Mutating a minibinder against alcohol dehydrogenase 2

The target is alcohol dehydrogenase 2 from Bacillota, possibly a single domain of the enzyme.

Target sequence: MECKKAFISTGKFSTKNGTVEKVTKILEDVGVDYVVYNEAKPNLTVKNVEDGLKILKKENCDIVISIGGGSPQDCGKAIAVLATNGGKINDYEGINKTSKKSLPIVAIATTAGTSAEVTINYVITDEERHVKMIMVDNNALATMTVNDPELMISMPPALTAATGMDALTHAV

The starting design is an 80-residue minibinder that faces the target with a four-stranded sheet.

Starting sequence: DRAWEERLVRAGREDARREMSRRGPVASIELIDRKPFRDEDGRLHLILVFNVRTENGRVYQYVVALRRDSEVTYRDSQRV

Folding the sequences together gives this model.
Amino acid sequence: MECKKAFISTGKFSTKNGTVEKVTKILEDVGVDYVVYNEAKPNLTVKNVEDGLKILKKENCDIVISIGGGSPQDCGKAIAVLATNGGKINDYEGINKTSKKSLPIVAIATTAGTSAEVTINYVITDEERHVKMIMVDNNALATMTVNDPELMISMPPALTAATGMDALTHAV
Amino acid sequence: DRAWEERLVRAGREDARREMSRRGPVASIELIDRKPFRDEDGRLHLILVFNVRTENGRVYQYVVALRRDSEVTYRDSQRV
């Protein structure tokens, strides 16, 4: 097994309802290490993204797993983009401002109605400018999506697909 | 209830057609992404992303955000 470490972008609800534990159990069973960032809050801010990115870099994560609704999914996209593209999230406001694909993202949908797990857009609040920044970027698309009821069946193949799709990232 | 989203999709498509016609005749407009969000005042907005193809074969991604009352609050485009 290749040594891989997953950065888990999630919120308090998915932590309390046992969904995060289901995911971490599967990661443990397949030998993938992880760190959980459960501070993706409604009205996601630049600071939230920067704090999560620091953890991702400190822990040397090479896969992002997003669990939950819109905010955890947007947080995962932003952090995965910054991990490969650098700079500040503000640099990517607008359409297709990135030059590189994000880290692989496995998006785990836990609620109906947001569809954030399949979108290429994400929204981050810039508290300094008092605006919600809109990012639309093909490089932020999740590599795989998994529904909560299918975790035991779908997540192991999704992890395999995500790691295989980032093989060129390691060639440098 | 999704009736408000479909009204905004129609409004956003009209906005895309009007704005992108300045680049040349529009051949097609395809909705490829949508996302609702609430602003700080609790007002509901919809972000829409379209692929707009002009008659000369160029393709643009067109982004428009609208409040529930159909006011456009953001627009941008980029050639793909």

The site spans target strand residues such as N121, V123, K132, I134 and V136, loop residues such as I95, N96, T119 and I120, and helix residues including D74 and K77. All structures and binding changes here come from computation, and none has been checked by experiment. Every mutation is in the binder and is made on the current lead, the best design so far.

1. What does Y74→W do to complex formation? Result: It is predicted to be essentially unaffected, so the starting design remains the current lead. On binder strand 4, tyrosine rests against target I134. The larger tryptophan keeps that contact and also reaches target G94, with no evident benefit.

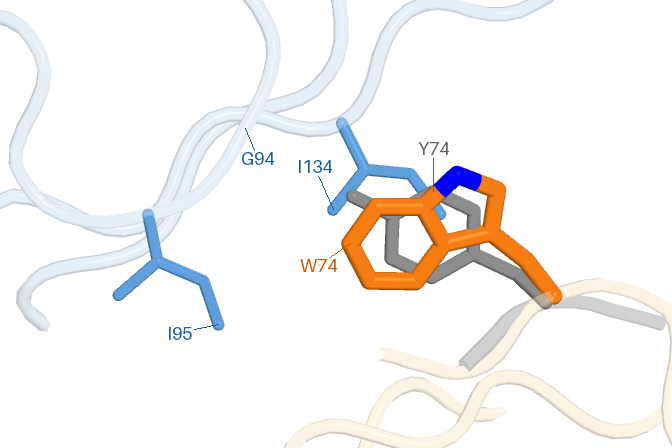
Y74→W near target G94, I95 and I134, with the old side chain gray, the new one orange and target residues blue. Dashes in these pictures mark polar contacts in a single prediction; the description keeps to bonds found in a majority of the models.

2. Is Q61→M/V63→A an improvement over the current lead? Result: Yes, a large predicted improvement, and both mutations are carried forward. On strand 3, methionine gives up glutamine's hydrogen bond to target N96 but adds target I120 to its contact with I95. Alanine keeps I95 and loses target V136. Elsewhere, binder K35 gains contact with target A116 and hydrogen-bonds to target N121, which binder I47 now touches. A greasier side chain beside a smaller one may let the sheet settle closer, though neither mutation is tested alone.

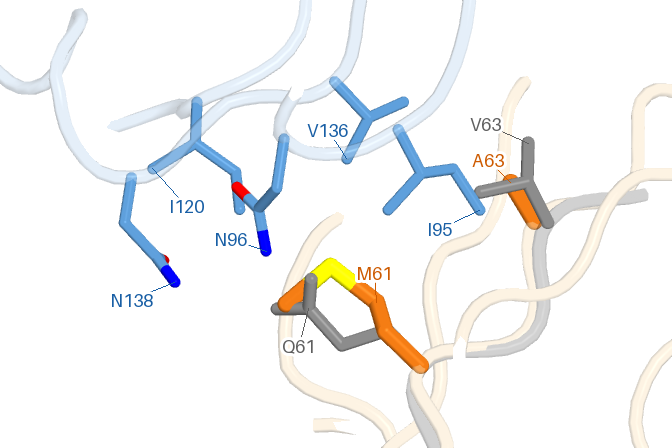
Q61→M/V63→A with target I95, N96, I120 and V136.

3. Is binding preserved in D33→E/F37→M? Result: No, predicted binding is reduced, and the candidate is dropped. On strand 1, glutamate retains aspartate's hydrogen bonds to target I120 and N121 but no longer packs against I120. Phenylalanine lies across target V123, K132 and I134, whereas methionine reaches only V123. Either loss of packing could be responsible.

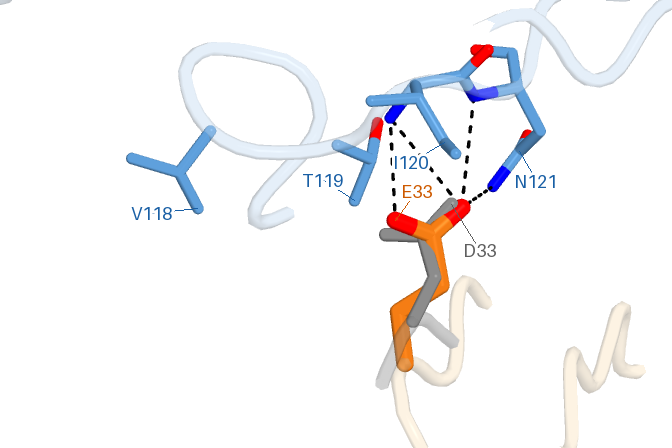
D33→E with target T119, I120 and N121.

4. How does K35→R affect the thermodynamic favourability of binding? Result: It is computed to stay about the same, and lysine is retained. Both side chains form a salt bridge from strand 1 to target D74, despite the nearby positive charge of target K77, and both touch target A116 and T119. Arginine loses the contacts with target N121, suggesting that the charge pair matters more here.

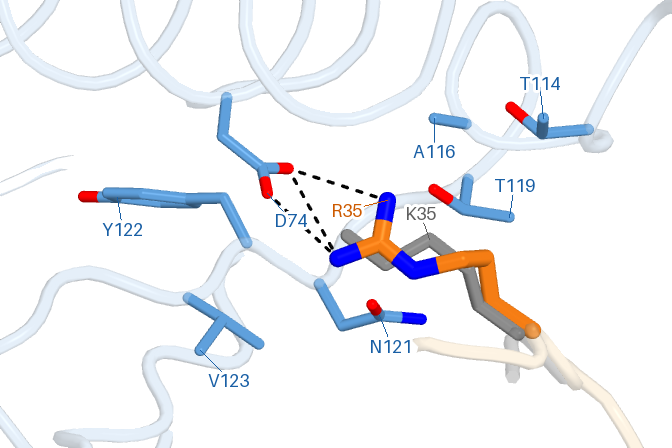
K35→R with target D74, A116, T119 and N121.

5. What happens to complex formation with R38→L/D76→F? Result: It is predicted to be strongly disfavoured, and the current lead stands. On strand 1, arginine only grazes target K132, and leucine makes no lasting contact. On strand 4, phenylalanine keeps aspartate's contact with target I95 and adds G94, while binder Q78 gains a hydrogen bond to target K97. These contacts do not explain the decline.

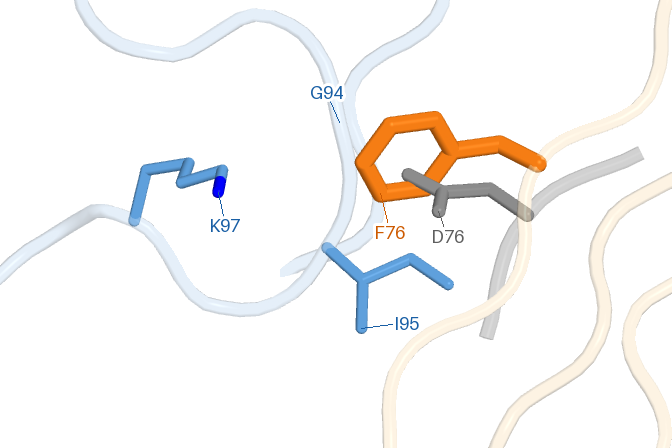
D76→F with target G94, I95 and K97.

6. Does K35→M/A63→E improve on the current lead? Result: No, it is a large step backward in predicted binding and is discarded. The candidate cannot be placed reliably on the target, so its contacts are unknown. Methionine cannot form lysine's salt bridge to target D74, and glutamate puts a charge where alanine meets the nonpolar target I95. Either could plausibly be costly.

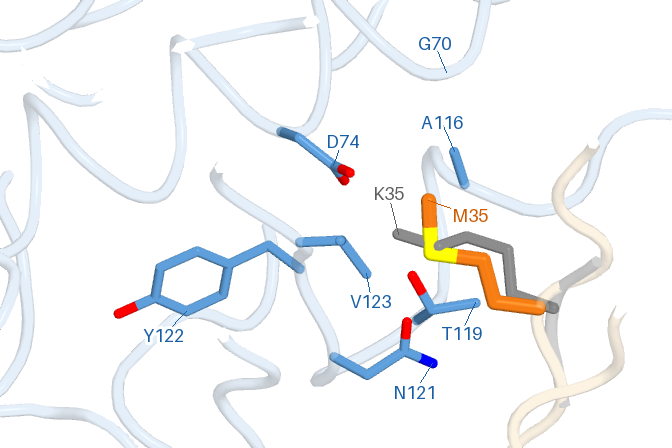
K35→M, overlaid on the earlier design's pose, with target D74, A116, T119 and N121.

7. Does binding survive R23→L? Result: Yes, predicted binding is essentially preserved, and the current lead stays. This position is on the binder's helix, where neither arginine nor leucine makes lasting contact with the target.

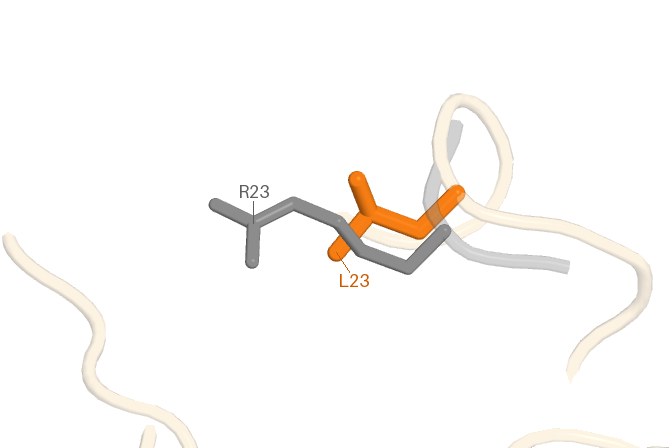
R23→L, with no target residue close enough to draw.

8. How does the favourability of binding respond to K35→H/R38→Y? Result: It is predicted to fall sharply, so neither mutation is kept. Histidine, shorter and mostly uncharged, replaces the salt bridge to target D74 with a hydrogen bond. It still touches target N121 but no longer hydrogen-bonds to it or reaches A116 and T119. Tyrosine 38 gains a backbone hydrogen bond to target K132. The lost charge pair is a likely cause, though the mutations are not separated.

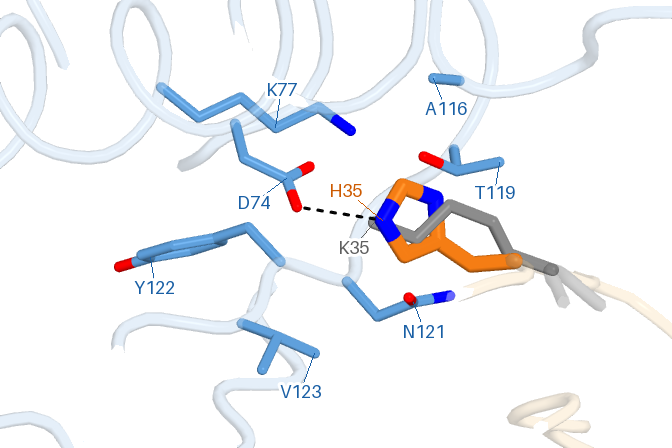
K35→H with target D74, K77, A116, T119 and N121.

9. What is the effect of M61→H/S77→T on complex formation? Result: It is predicted to be much less favourable, and the candidate is set aside. Histidine touches target I95 and hydrogen-bonds to N96, as the original glutamine does, but loses methionine's contact with target I120. Binder position 77, on strand 4, only brushes I95 with either side chain. This hints that nonpolar packing at 61 is worth more than the hydrogen bond.

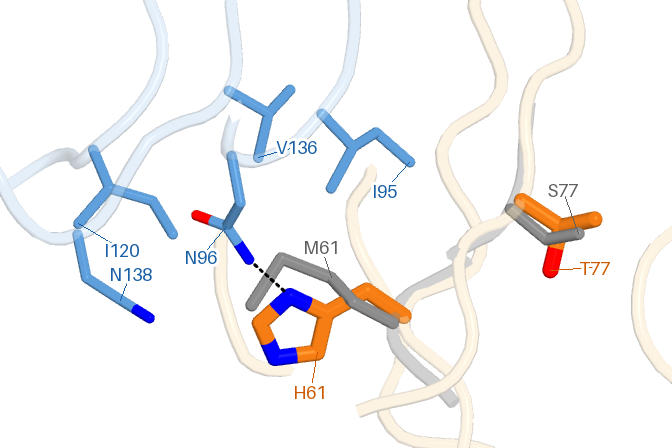
M61→H/S77→T with target I95, N96 and I120.

10. Is D33→N/R34→T an advance on the current lead? Result: No, predicted binding is far weaker, and the current lead holds. Asparagine still touches target T119 and hydrogen-bonds to N121, but loses the I120 packing and the bonds to the backbone of I120 and N121. Threonine loses arginine's faint contact with T119 and N121, and binder K35 and I47 shed contacts too. A carboxylate probably suits this loop better because both its oxygens can accept bonds from backbone NH groups.

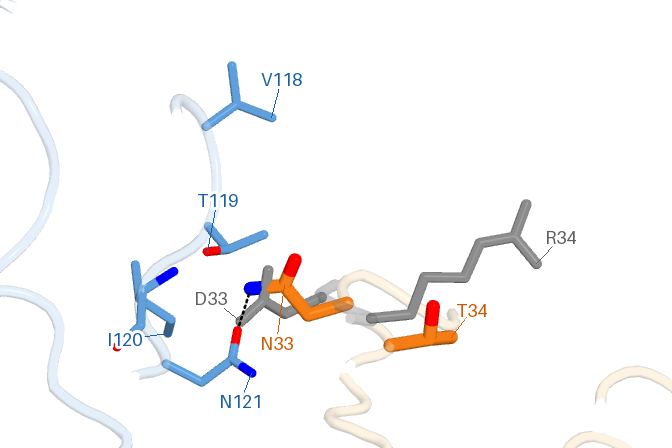
D33→N/R34→T with target T119, I120 and N121.

11. Is binding maintained in D33→S/K35→Q? Result: No, it is predicted to be greatly reduced, and the candidate is dropped. Serine keeps only hydrogen bonding to target N121. Glutamine hydrogen-bonds to target D74, T119 and N121 but cannot form a salt bridge. Neutral polar groups seem poor substitutes for this charged pair, although the loss cannot be divided between them.

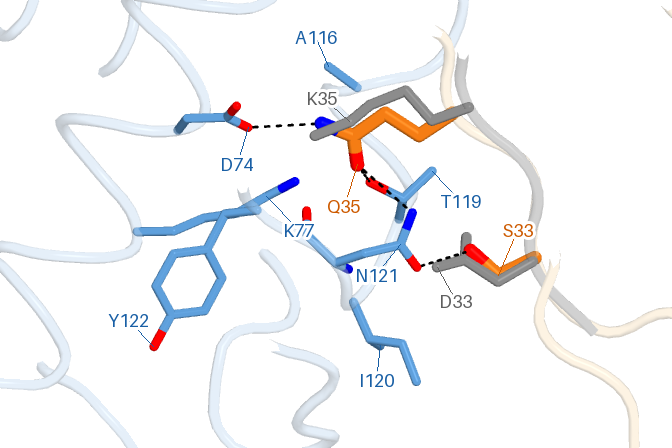
D33→S/K35→Q with target D74, T119, I120 and N121.

12. What does Y74→W/Q78→K do to the favourability of binding? Result: It goes up in the prediction, and this candidate becomes the current lead. Tryptophan lies against target I134, as tyrosine does. On the same strand, lysine keeps glutamine's contact with target I95 and adds a hydrogen bond to the backbone of target N96. Y74→W alone makes little difference in the starting design, which points toward lysine, but Q78→K is never tested alone.

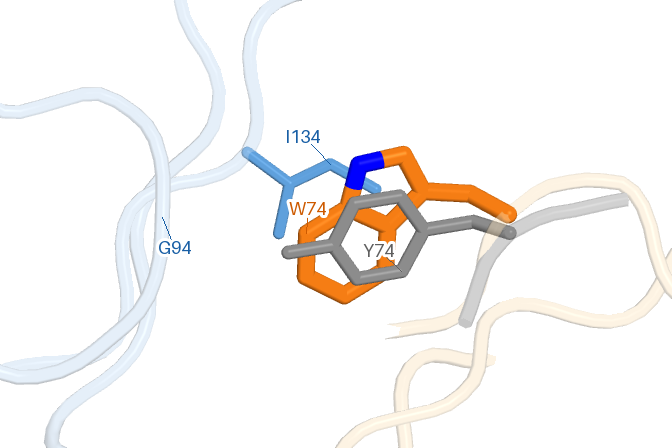
Y74→W with target G94 and I134.

13. How does complex formation fare with R68→L/R79→K? Result: It is predicted to be about the same, and neither mutation is adopted. Binder position 68 is in a loop and 79 is on strand 4, and neither engages the target steadily before or after.

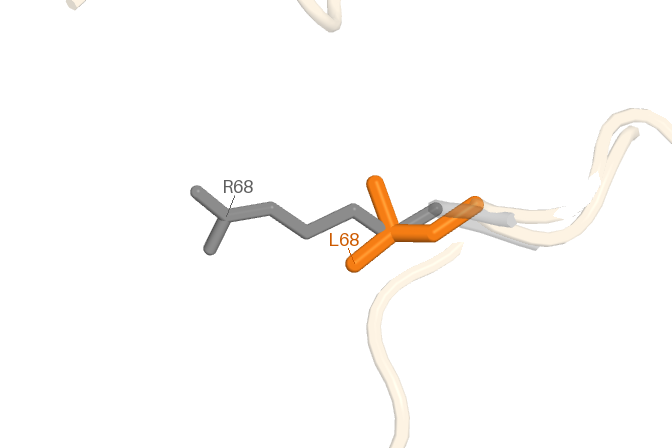
R68→L, with no target residue near enough to show.

14. Does R2→P/S77→H bind better than the current lead? Result: No, it is predicted to be on par and is not carried forward. Position 2, at the start of the binder's helix, has no stable target contact either way. Histidine 77, like serine, only skims target I95, so little changes at the interface.

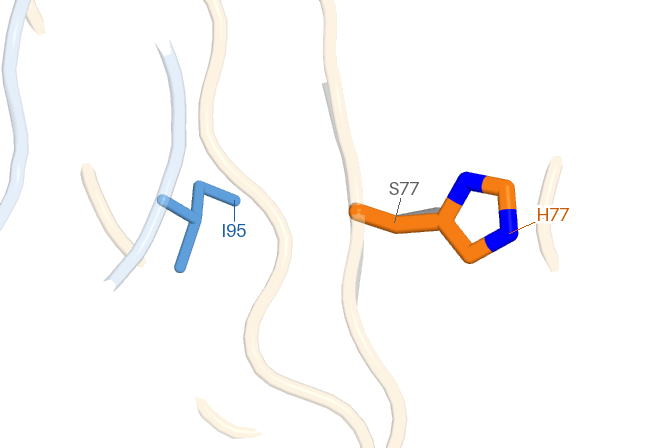
S77→H beside target I95.

15. Does binding hold up in F37→R/K78→R? Result: No, it is predicted to be much weaker, and the current lead remains. No trustworthy bound arrangement emerges, so any explanation is tentative. Arginine 37 replaces a ring lying against target V123 and K132 with a positive charge that K132 may repel. Arginine 78 keeps lysine's charge but may not reproduce its bond to the target N96 backbone.

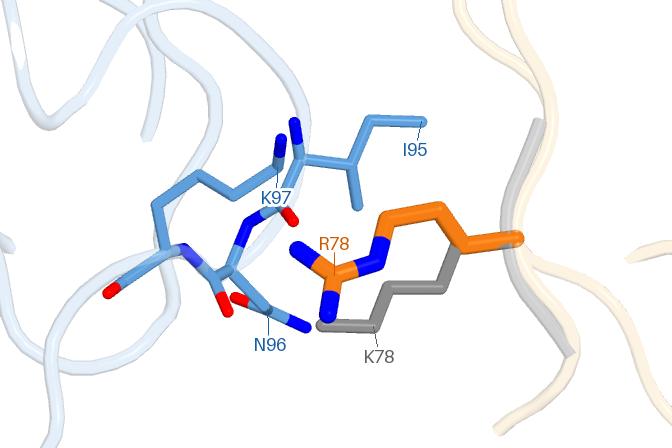
K78→R, overlaid on the earlier design's pose, with target I95, N96 and K97.

16. How is the favourability of binding changed by D33→L/K35→M? Result: It drops steeply in the prediction, and the candidate is discarded. Its position on the target is too uncertain to read contacts from. These nonpolar side chains can supply neither aspartate's hydrogen bonds to target I120 and N121 nor lysine's salt bridge to target D74, which probably leaves that polar patch without partners.

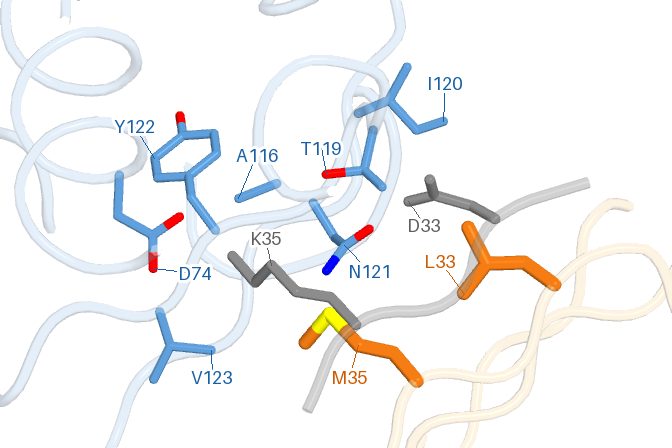
D33→L/K35→M, overlaid on the earlier design's pose, with target D74, T119, I120 and N121.

17. What does A65→V mean for complex formation? Result: It is predicted to be favoured, and the mutation is kept. On strand 3, alanine scarcely reaches target I134, while valine packs against it. Binder I47 loses its contact with I134, and binder K35 its contact with target T119. The branched side chain probably fills a gap well enough to outweigh those losses.

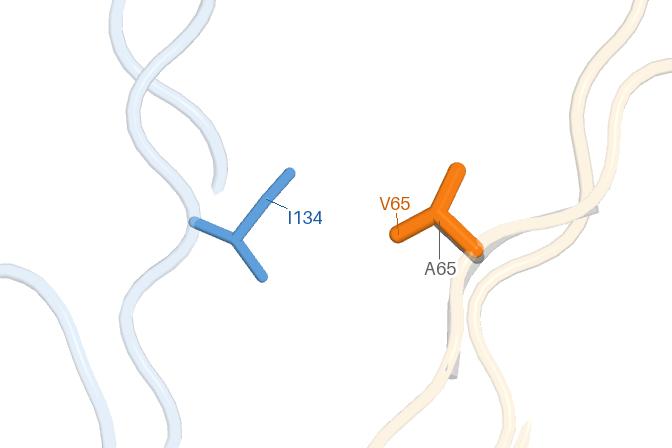
A65→V against target I134.

The best design overall carries Q61→M/V63→A/A65→V/Y74→W/Q78→K. It is predicted to bind far better than the starting design, and its interface is modelled with confidence.

Final sequence: DRAWEERLVRAGREDARREMSRRGPVASIELIDRKPFRDEDGRLHLILVFNVRTENGRVYMYAVVLRRDSEVTWRDSKRV

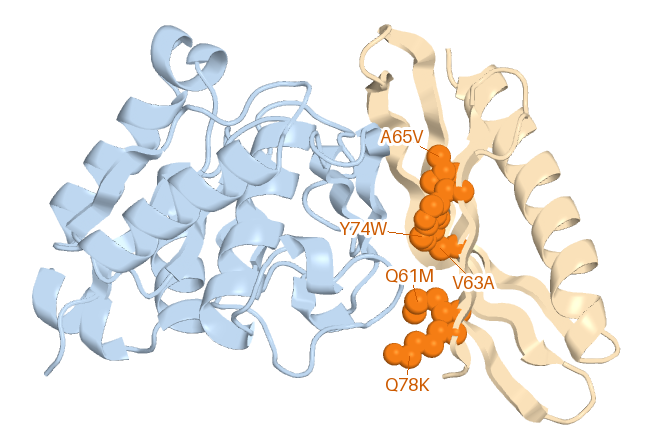
The final complex, with the target pale blue, the binder pale orange and side chains that differ from the start as orange spheres.

What does this target want from a binder? At its polar patch, the predictions favour aspartate at binder 33, hydrogen-bonding to target I120 and N121, and lysine or arginine at binder 35, pairing with target D74. Every candidate that removes either charge has far weaker predicted binding, though each also carries a second mutation.

Around the target's exposed hydrophobic residues, the predictions favour well-fitted nonpolar side chains: binder F37 over target V123, K132 and I134, V65 and an aromatic residue at 74 against I134, V49 against V136, and M61 with a small A63 against I95. Binder K78, reaching the target N96 backbone, is also part of an improved design.

The predictions argue against combinations that put a charge at binder 37 or 63, histidine at 61, or phenylalanine at 76 with leucine at 38. Extra contacts alone do not ensure a predicted gain, and the mutations tried away from the interface, at binder 2, 23, 68 and 79, make little difference.